# An antibody Fv against the loop and strands of HypC

A phenylalanine flanked by glycines marked this site on HypC, a hydrogenase expression/formation protein from Alphaproteobacteria. It sat on a loop beside strands bearing a tyrosine, an isoleucine and several acidic residues. All structures and binding outcomes here were computed from predicted complexes, not measured.

Target sequence: MCMGIPMKVREVGFGYAVCDDRGAERIIDTMLVGEVKQDDWLLVFIDAAREVIAEEDALKIRDALKAVQLAMIGDGNLDHLFADLTNVAPAQSDK

Starting Fv: VH: EVQLVESGGGLVQPGGSLRLSCAASGFTFLYAILHWVRQAPGKGLEWVSAILLLFGSTYYADSVKGRFTISRDNSKNTLYLQMNSLRAEDTAVYYCARQEISPDKALKYLDVWGQGTLVTVSS VL: DIQMTQSPSSLSASVGDRVTITCQASQDNGNWVNWYQQKPGKAPKLLIYDTSSLYTGVPSRFSGSGSGTDFTFTISSLQPEDIATYYCQQIGSSTITFGQGTKVEIK

Here is the predicted structure of the unmutated complex.
């Protein structure tokens, strides 16, 4: 039931990181992933990071999550977001 | 004012067990990582264990894994170290120390230390 | 594990002297090195964090510098109350290691 949320590391602590979660700062437990560096992307379940992921994959997951959110509110055109889920090589995203 | 006070040290035989306590006051207990650091007589500082109080995640030095258990009681603002299968090389003064957690920056230092409690493992 | 090799193991200097202690990490940790003072019979006290930042209330004669694997702690003008053992410490995202300590005495 829990989806992983990609979050970028802003600050590295011992055993935790301060991460950006869609503009809000969150304290994330990093015990399971071990070494973490500033600007890493973490796949976060609830309050714990389960994986350090590549930025490319983080942006794909973020687009997929946005598509799910838009589908839940009834927005009609999601085809551009689903192209990333079908393994089309993505352009670098700055959003 | 922030304070950490250790207790529970004493003389114990090899193979024995002992539980140390560290009472914390003057800060929001959950917004800390609490560490145990030990110092054998005449020797330097050695990191032992830590617990991230907010999530309960625990960390151990290899020298104590499987023998020591760090824990806390949030209702009492108290940190514990359960030490089992004690060896002569575990003889040391044991300190607890605080690493503060800040929501907007990661603090990477131990700013508050207790005065320590002595554990002697001797036959 | 990152090892921290501290030198010298002890030194003796006169009041007013400049004192320098070095610490070498076995690998680069991104400059998260702290320095602690421990006076005889007392708990350690934080002086310098993040390589060069002076902790609140610490006299300005204490300083730190370094990068990569090589770190330096300096007392610009040694005072009698600075008799202590000094420890470097690295602290990373999952590792913590102290140096062996440097005992500082007054001649």
């Amino acid at each position: 039931m829990c989806m992983g949320i990609p979050m970028k590391v802003r600050e590295v602590g011992f055993g935790y990181a301060v991460c950006d979660d869609r503009g809000a700062e969150r304290i994330i437990d990093t015990m399971l992933v071990g070494e973490v560096k500033q600007d890493d992307w973490l796949l976060v379940f609830i309050d714990a990071a389960r994986e350090v992921i590549a930025e490319e994959d983080a942006l794909k997951i973020r687009d997929a999550l946005k598509a799910v959110q838009l589908a839940m509110i009834g927005d009609g055109n999601l085809d551009h977001l689903f192209a990333d889920l079908t393994n089309v090589a993505p352009a670098q995203s700055d959003k | 004012e922030v304070q950490l006070v250790e207790s529970g040290g004493g003389l114990v035989q090899p193979g024995g067990s002992l539980r140390l306590s560290c009472a914390a006051s003057g800060f929001t207990f959950l917004y800390a990582i609490l560490h145990w650091v030990r110092q054998a007589p005449g020797k330097g500082l050695e990191w032992v264990s830590a617990i991230l109080l907010l999530f309960g995640s625990t960390y151990y030095a290899d020298s104590v894994k499987g023998r020591f258990t760090i824990s806390r009681d949030n209702s009492k603002n108290t940190l514990y170290l359960q030490m089992n299968s004690l060896r002569a090389e575990d003889t040391a003064v044991y300190y607890c120390a605080r690493q503060e957690i800040s929501p907007d920056k990661a603090l990477k230092y131990l700013d508050v230390w207790g005065q320590g409690t002595l554990v002697t493992v001797s036959s | 594990d990152i090892q921290m090799t501290q030198s010298p193991s002890s030194l003796s200097a006169s009041v007013g002297d400049r004192v320098t202690i070095t610490c070498q990490a076995s690998q680069d940790n991104g400059n998260w090195v702290n320095w602690y003072q421990q006076k005889p019979g007392k708990a350690p006290k934080l002086l310098i964090y993040d390589t060069s930042s002076l902790y609140t209330g610490v006299p300005s004669r204490f300083s730190g510098s370094g990068s990569g694997t090589d770190f330096t702690f300096t007392i610009s003008s040694l005072q009698p109350e600075d008799i202590a053992t000094y420890y470097c410490q690295q602290i990373g995202s999952s590792t913590i290691t102290f140096g062996q300590g440097t005992k500082v005495e007054i001649k």

Numbering runs sequentially along each chain, without an antibody numbering scheme. At the start, target Phe14 was surrounded by heavy-chain Ile33, His35, Trp47 and Tyr59 and light-chain Ile91 and Ile96. CDR-H2 lay against target Asp29 and Met31, CDR-H3 covered target Tyr16, and CDR-L3 reached target Gly15 and Glu35. Each step altered the running best, initially this design.

## CDR-H2 and CDR-H3 along the strands

Step 1 made heavy-chain p.Phe55Leu/p.Asp104Ala. Phe55, in CDR-H2, had rested against target Ile27, Asp29 and Asp47, while Asp104, in CDR-H3, only grazed target Glu11 and Glu25. The variant was predicted to be a far looser binder than the running best and was dropped. No reliable complex emerged. Losing the broad aromatic ring was a plausible cause, although the pair left the blame uncertain.

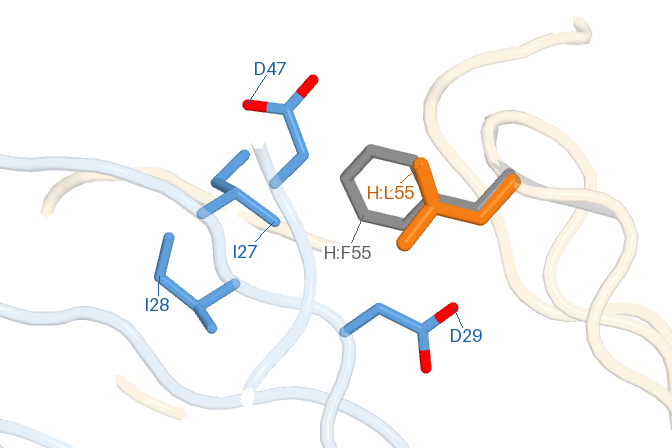
Heavy-chain p.Phe55Leu overlaid on the earlier pose near target Ile27, Asp29 and Asp47, with the old side chain gray, the new one orange and target residues blue. Each close-up shows one of several predicted models, with close polar atoms joined by dashes; the discussion ignores those that don't recur across predictions.

Step 2 tried heavy-chain p.Thr58Ile, at a CDR-H2 position that just brushed target Met31. With this replacement, predicted affinity stayed put, and the running best stood. Isoleucine brushed Met31 just as lightly, suggesting that the position was too peripheral for extra hydrophobic surface to matter.

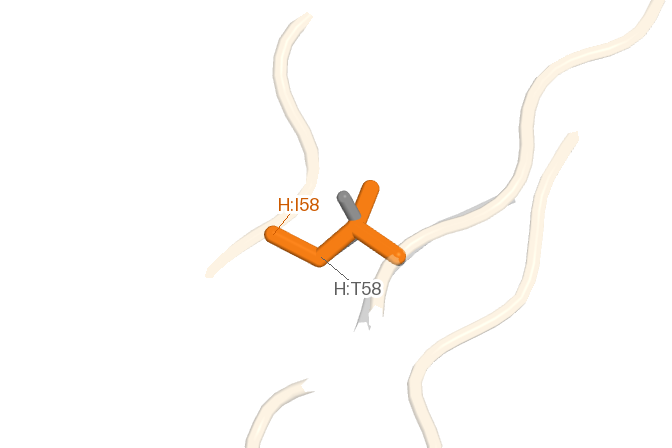
Heavy-chain p.Thr58Ile, with no target residue close enough to be drawn.

Step 3 combined heavy-chain p.Leu52Ser/p.Gln99Phe/p.Ile101Trp. Leu52, in CDR-H2, had leaned on target Asp29. In CDR-H3, Gln99 skimmed target Phe14 and Tyr16, and Ile101 lay against target Tyr16 and Ile27. With these adopted, the target was expected to be held far more weakly, so they were discarded. The model found no convincing pose. The added rings may have crowded the centre of the interface while serine withdrew nonpolar surface nearby.

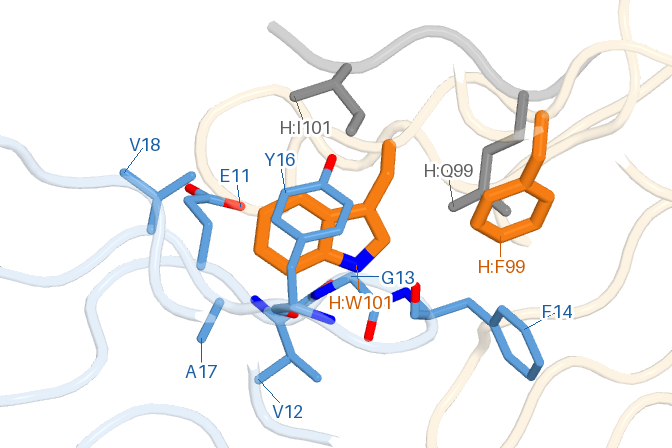
Heavy-chain p.Gln99Phe/p.Ile101Trp overlaid on the earlier pose near target Val12, Phe14 and Tyr16.

Step 4 introduced heavy-chain p.Pro103Val in CDR-H3, where proline had made only glancing contact with target Val18, Glu25 and Ile27. Against the target, this form was predicted to perform better, and it became the running best. Valine settled against Glu25 and Ile27. Its branched side chain probably reached the strand better than the proline ring had, and freeing the backbone may also have helped.

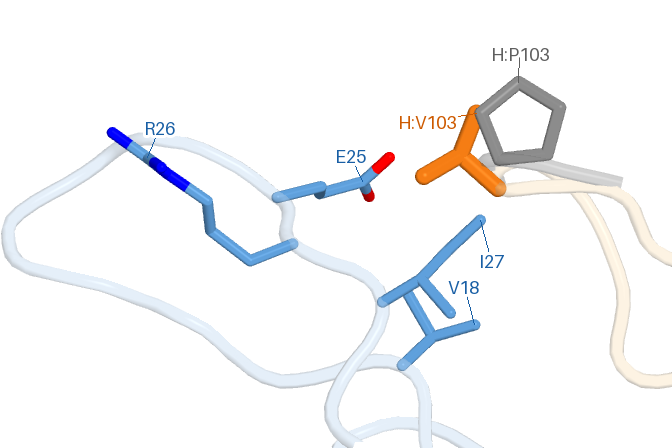
Heavy-chain p.Pro103Val beside target Val18, Glu25 and Ile27.

Step 5 joined heavy-chain p.Ser57Thr/p.Lys105Arg with light-chain p.Ser53Lys. Ser57, in CDR-H2, had hydrogen-bonded to target Asp29 and touched target Met31. Lys105, in CDR-H3, grazed target Glu11 and Tyr16, and Ser53, in CDR-L2, had no consistent contact. Once these were introduced, modelled binding weakened, and they were not kept. Threonine preserved the serine's contacts and pressed on Asp29, arginine only skimmed the target, and Lys53 stayed clear. Heavy-chain Ile33, however, lost its packing on target Phe14, so an indirect disturbance there may have been the cost.

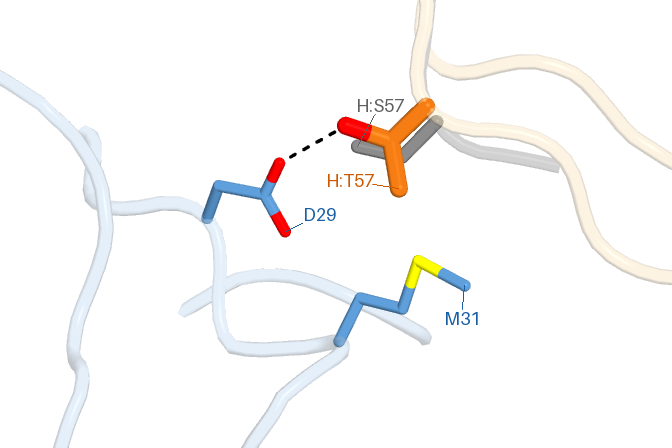
Heavy-chain p.Ser57Thr beside target Asp29 and Met31.

## The Phe14 loop and the Tyr16–Ile27 patch

Step 6 brought together heavy-chain p.Phe55Tyr/p.Tyr59Trp and light-chain p.Ser93Asp. Phe55 had covered target Ile27, Asp29 and Asp47, and Tyr59, also in CDR-H2, target Phe14, Gly15 and Met31. Ser93, in CDR-L3, had hydrogen-bonded to the backbone of target Gly15 and Val36 and lain against target Glu35. This combination greatly worsened predicted binding and was set aside. It gave no dependable pose. An aspartate beside Glu35 would invite repulsion, though either enlarged ring could also have fitted poorly.

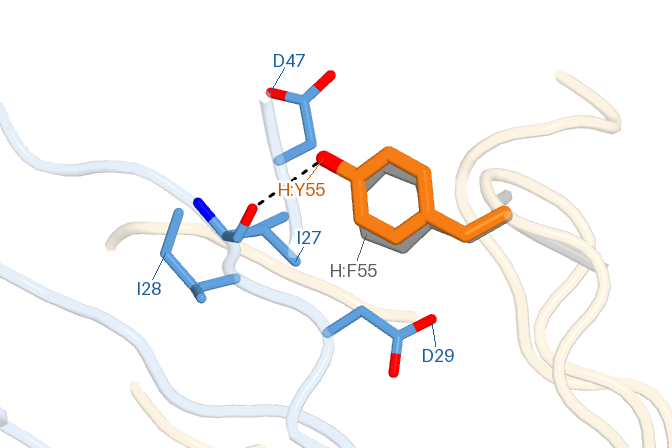
Heavy-chain p.Phe55Tyr near target Ile27, Ile28, Asp29 and Asp47.

Step 7 made heavy-chain p.Ile101Ala alone, at the residue spanning target Tyr16 and Ile27. The prediction was a far looser binder, and isoleucine stayed. The complex could no longer be placed with confidence, and here the loss belonged to a single replacement. A methyl group was presumably too short to cover these two hydrophobic side chains.

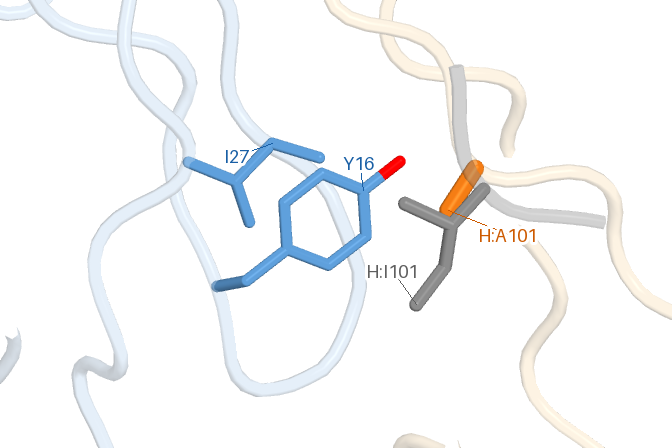
Heavy-chain p.Ile101Ala facing target Tyr16 and Ile27.

Step 8 paired heavy-chain p.Leu107Asp with light-chain p.Ser94Thr. Leu107, in CDR-H3, had hydrogen-bonded through its backbone to target Tyr16, and Ser94, in CDR-L3, sat against target Gly34. In this case, computed affinity hardly moved, and the running best was retained. Thr94 still met Gly34, but Asp107 merely grazed Tyr16, and light-chain Ser93 lost its hydrogen bond to target Val36. Heavy-chain Ala106 gained packing on Tyr16, which may have offset those losses.

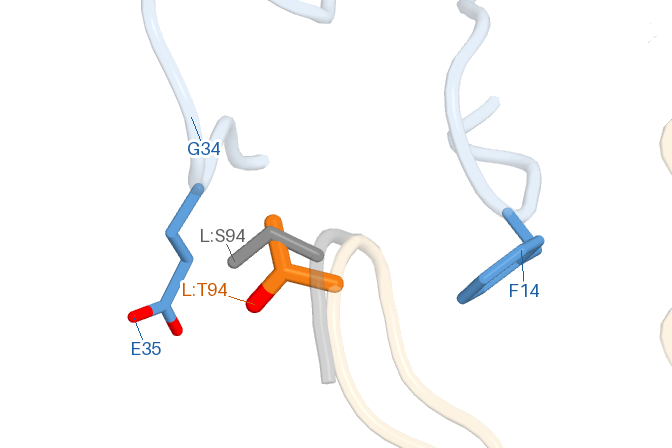
Light-chain p.Ser94Thr near target Phe14, Gly34 and Glu35.

Step 9 combined heavy-chain p.Leu107Met with light-chain p.Ser93Asp. Leu107 had supplied the backbone bond to target Tyr16, and Ser93 had engaged target Gly15, Glu35 and Val36. With both in place, the predicted hold on the target was far weaker, and neither was kept. No trustworthy pose was found. Position 107 had already tolerated a more drastic replacement, so suspicion fell on Asp93, shared with step 6, and its negative charge beside Glu35.

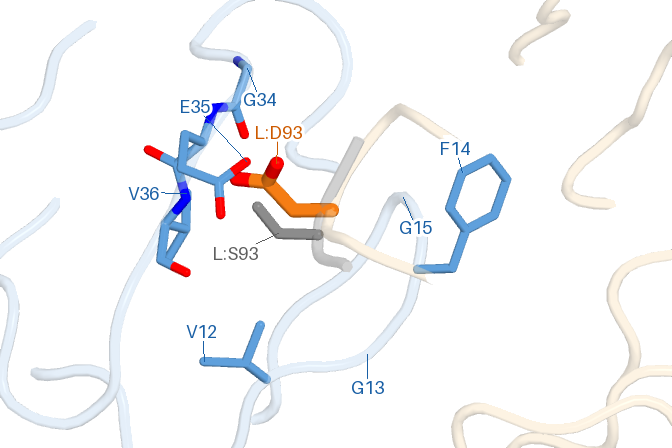
Light-chain p.Ser93Asp overlaid on the earlier pose near target Gly15, Glu35 and Val36.

## The middle of CDR-H3

Step 10 tried heavy-chain p.Ile101Val/p.Ser102Tyr. Ile101 had bridged target Tyr16 and Ile27, while Ser102 lightly touched target Tyr16 and Val18. This form was predicted to perform on a par with the running best and was not carried forward. Valine kept both of isoleucine's partners, suggesting that a smaller branched residue could serve. Tyr102 met the target's C-terminal Ala91, Gln92 and Ser93, and heavy-chain Tyr31 met target Ala89, Pro90 and Ala91. Heavy-chain Asp104 also no longer sat close to the like-charged target Glu25. The contacts did not explain the lack of gain, though a mobile tail might offer little purchase.

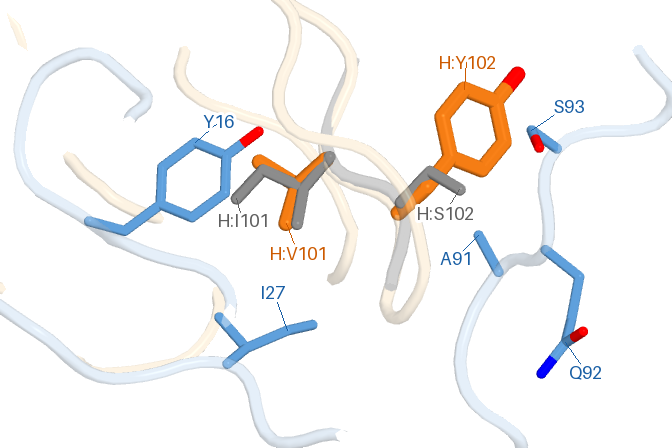
Heavy-chain p.Ile101Val/p.Ser102Tyr, with the old binder overlaid on the new pose, near target Tyr16, Ile27, Ala91, Gln92 and Ser93.

Step 11 made heavy-chain p.Ile101Phe/p.Val103Pro. Ile101 had rested on target Tyr16 and Ile27, and Val103 on target Glu25 and Ile27. When these were introduced, modelled binding weakened sharply, and the pair was rejected. No well-defined complex remained. Proline undid the gain of step 4, but the starting design had docked with it, so a poor fit of the rigid phenyl ring probably contributed.

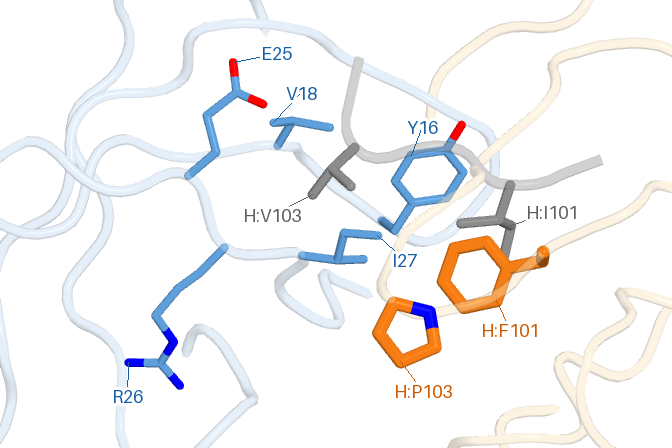
Heavy-chain p.Ile101Phe/p.Val103Pro near target Tyr16, Glu25 and Ile27.

Step 12 introduced heavy-chain p.Leu52Thr/p.Ile101Phe/p.Ser102Glu. Leu52 by then only skimmed target Gly15, Tyr16 and Asp29, Ile101 lay on target Tyr16 and Ile27, and Ser102 brushed target Tyr16 and Val18. The set made predicted binding much worse, leaving the running best unchanged. Again no credible pose appeared. Phe101 was a recurring suspect, although glutamate also brought negative charge toward an acidic surface.

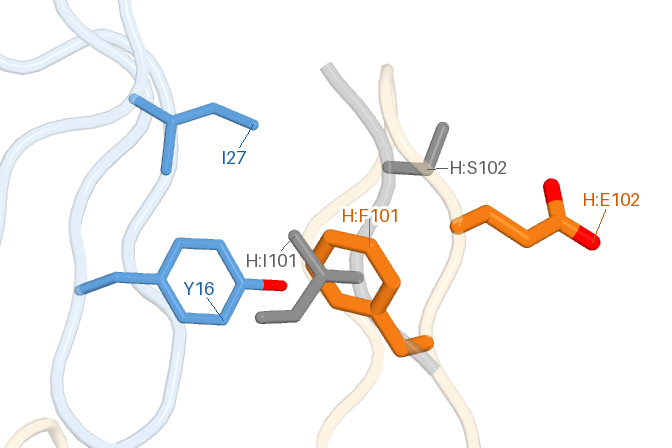
Heavy-chain p.Ile101Phe/p.Ser102Glu near target Tyr16 and Ile27.

## The acidic edges and the glycine-rich loop

Step 13 paired heavy-chain p.Asp104Ser with light-chain p.Ser93Gln. Asp104 had sat close to the like charge of target Glu25, and Ser93 had bonded to the backbone of target Gly15 and Val36 beside target Glu35. The variant was predicted to be a far tighter binder and became the running best.

Ser104 removed the charge and only grazed target Glu11 and Glu25. Gln93 kept both hydrogen bonds and the Glu35 contact while reaching target Val12. Heavy-chain Ala50 now met target Phe14, and heavy-chain Leu52 met target Gly15 and Tyr16, although light-chain Ser94 left target Gly34. Less repulsion and a longer neutral side chain may together have seated the loop more snugly. Neither could take sole credit, and losing the acid had not sufficed in step 1.

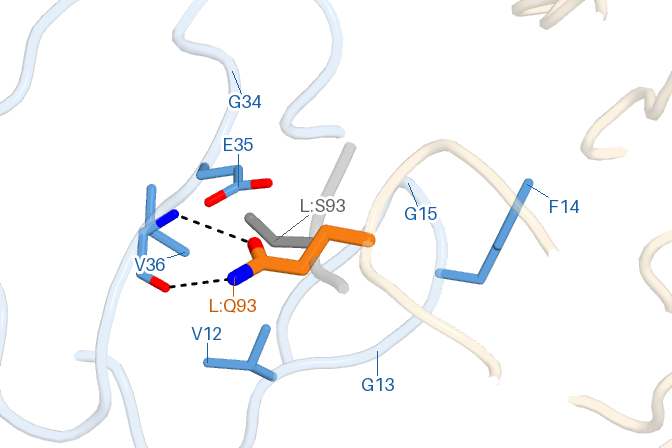
Light-chain p.Ser93Gln beside target Val12, Gly15, Glu35 and Val36.

Step 14 made heavy-chain p.Ile33Val/p.Leu52Val/p.Ser102Thr. Ile33, in CDR-H1, had packed against target Phe14 and Tyr16, Leu52 against those and target Gly15, and Ser102 had brushed target Val18 and Ile27. With these replacements, computed affinity increased, giving a new running best. Val33 and Thr102 kept their predecessors' contacts, while Val52 retained only Gly15. Heavy-chain Leu54 gained target Ile27, and heavy-chain Ser57 lost its hydrogen bond to target Asp29. The shorter valines may have let the surfaces settle together, but the contacts gave no clear explanation.

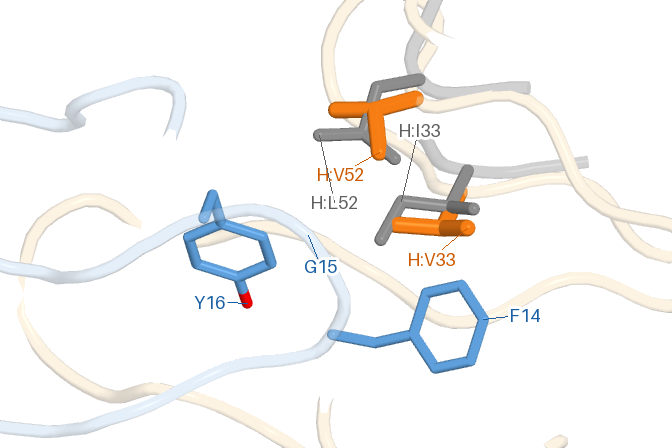
Heavy-chain p.Ile33Val/p.Leu52Val near target Phe14, Gly15 and Tyr16.

## Around target Ile27

Step 15 tried heavy-chain p.Leu54Ile/p.Phe55Leu/p.Glu100Ile. In CDR-H2, Leu54 had leaned on target Ile27, and Phe55 spread across target Ile27, Ile28, Asp29 and Asp47. Glu100, in CDR-H3, only grazed target Tyr16. With the set adopted, the target was expected to be held more weakly, so it was dropped. Ile54 scarcely reached Ile27, Leu55 kept only Asp29, and Ile100 added no packing. The shrunken cover over this strand was the likely cost, consistent with step 1.

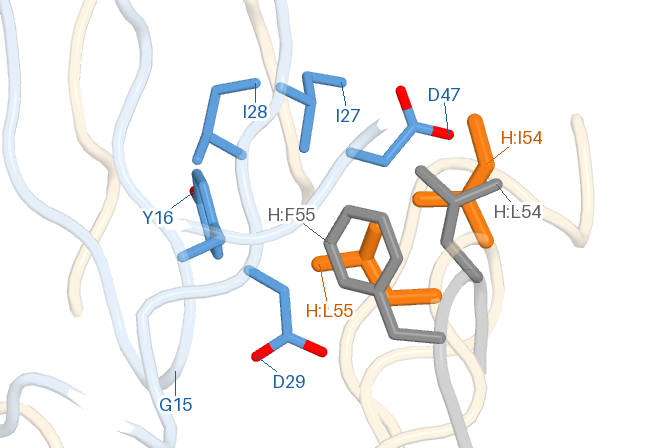
Heavy-chain p.Leu54Ile/p.Phe55Leu near target Ile27, Ile28, Asp29 and Asp47.

Step 16 combined heavy-chain p.Ile101Trp/p.Ser104Lys. Ile101 had spanned target Tyr16 and Ile27, and the backbone of Ser104 now hydrogen-bonded to target Arg10. This form was predicted to perform worse than the running best and was not kept. Tryptophan still lay on Tyr16 and Ile27, but heavy-chain Tyr31 lost its own contact with Ile27. Lysine gave up the Arg10 bond and merely brushed target Glu25. The indole may have displaced its neighbours, while the positive charge found no firm partner.

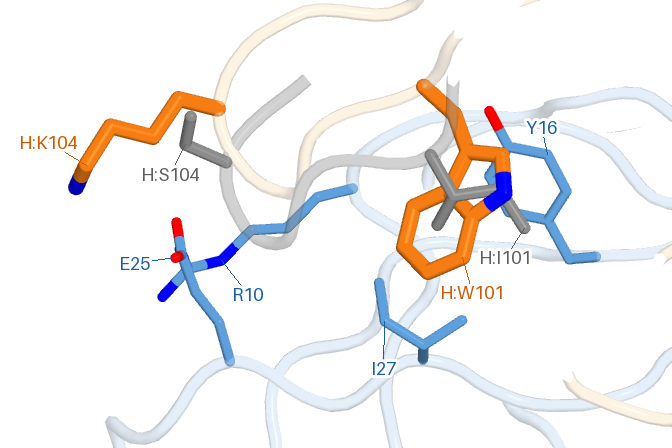
Heavy-chain p.Ile101Trp/p.Ser104Lys near target Arg10, Tyr16, Glu25 and Ile27.

## What the site asked of a binder

The overall best was the design from step 14, carrying heavy-chain p.Ile33Val/p.Leu52Val/p.Ser102Thr/p.Pro103Val/p.Asp104Ser and light-chain p.Ser93Gln. It had a confidently modelled interface and was predicted to bind far better than the start.

Final Fv: VH: EVQLVESGGGLVQPGGSLRLSCAASGFTFLYAVLHWVRQAPGKGLEWVSAIVLLFGSTYYADSVKGRFTISRDNSKNTLYLQMNSLRAEDTAVYYCARQEITVSKALKYLDVWGQGTLVTVSS VL: DIQMTQSPSSLSASVGDRVTITCQASQDNGNWVNWYQQKPGKAPKLLIYDTSSLYTGVPSRFSGSGSGTDFTFTISSLQPEDIATYYCQQIGQSTITFGQGTKVEIK

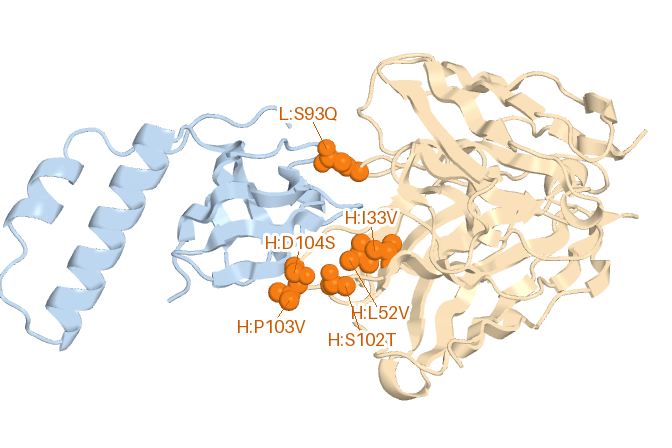
The whole final complex, with the target pale blue, the binder pale orange and side chains that differ from the start as orange spheres.

The predictions favored enclosing target Phe14 with aromatic and compact aliphatic side chains: heavy-chain Val33, His35, Trp47, Ala50 and Tyr59, and light-chain Ile91 and Ile96. Over target Tyr16 and Ile27, they favored isoleucine or valine at heavy-chain 101, supported on Ile27 by heavy-chain Val103, Leu54 and Phe55.

At the acidic edges, they favored neutral polar residues, serine at heavy-chain 104 and glutamine at light-chain 93, with heavy-chain Lys105 forming a salt bridge to target Glu11.

The clearest thing to avoid was alanine at heavy-chain 101. Aromatic rings there, leucine at heavy-chain 55 and aspartate at light-chain 93 also accompanied weaker predicted binding whenever tried, though always alongside other replacements.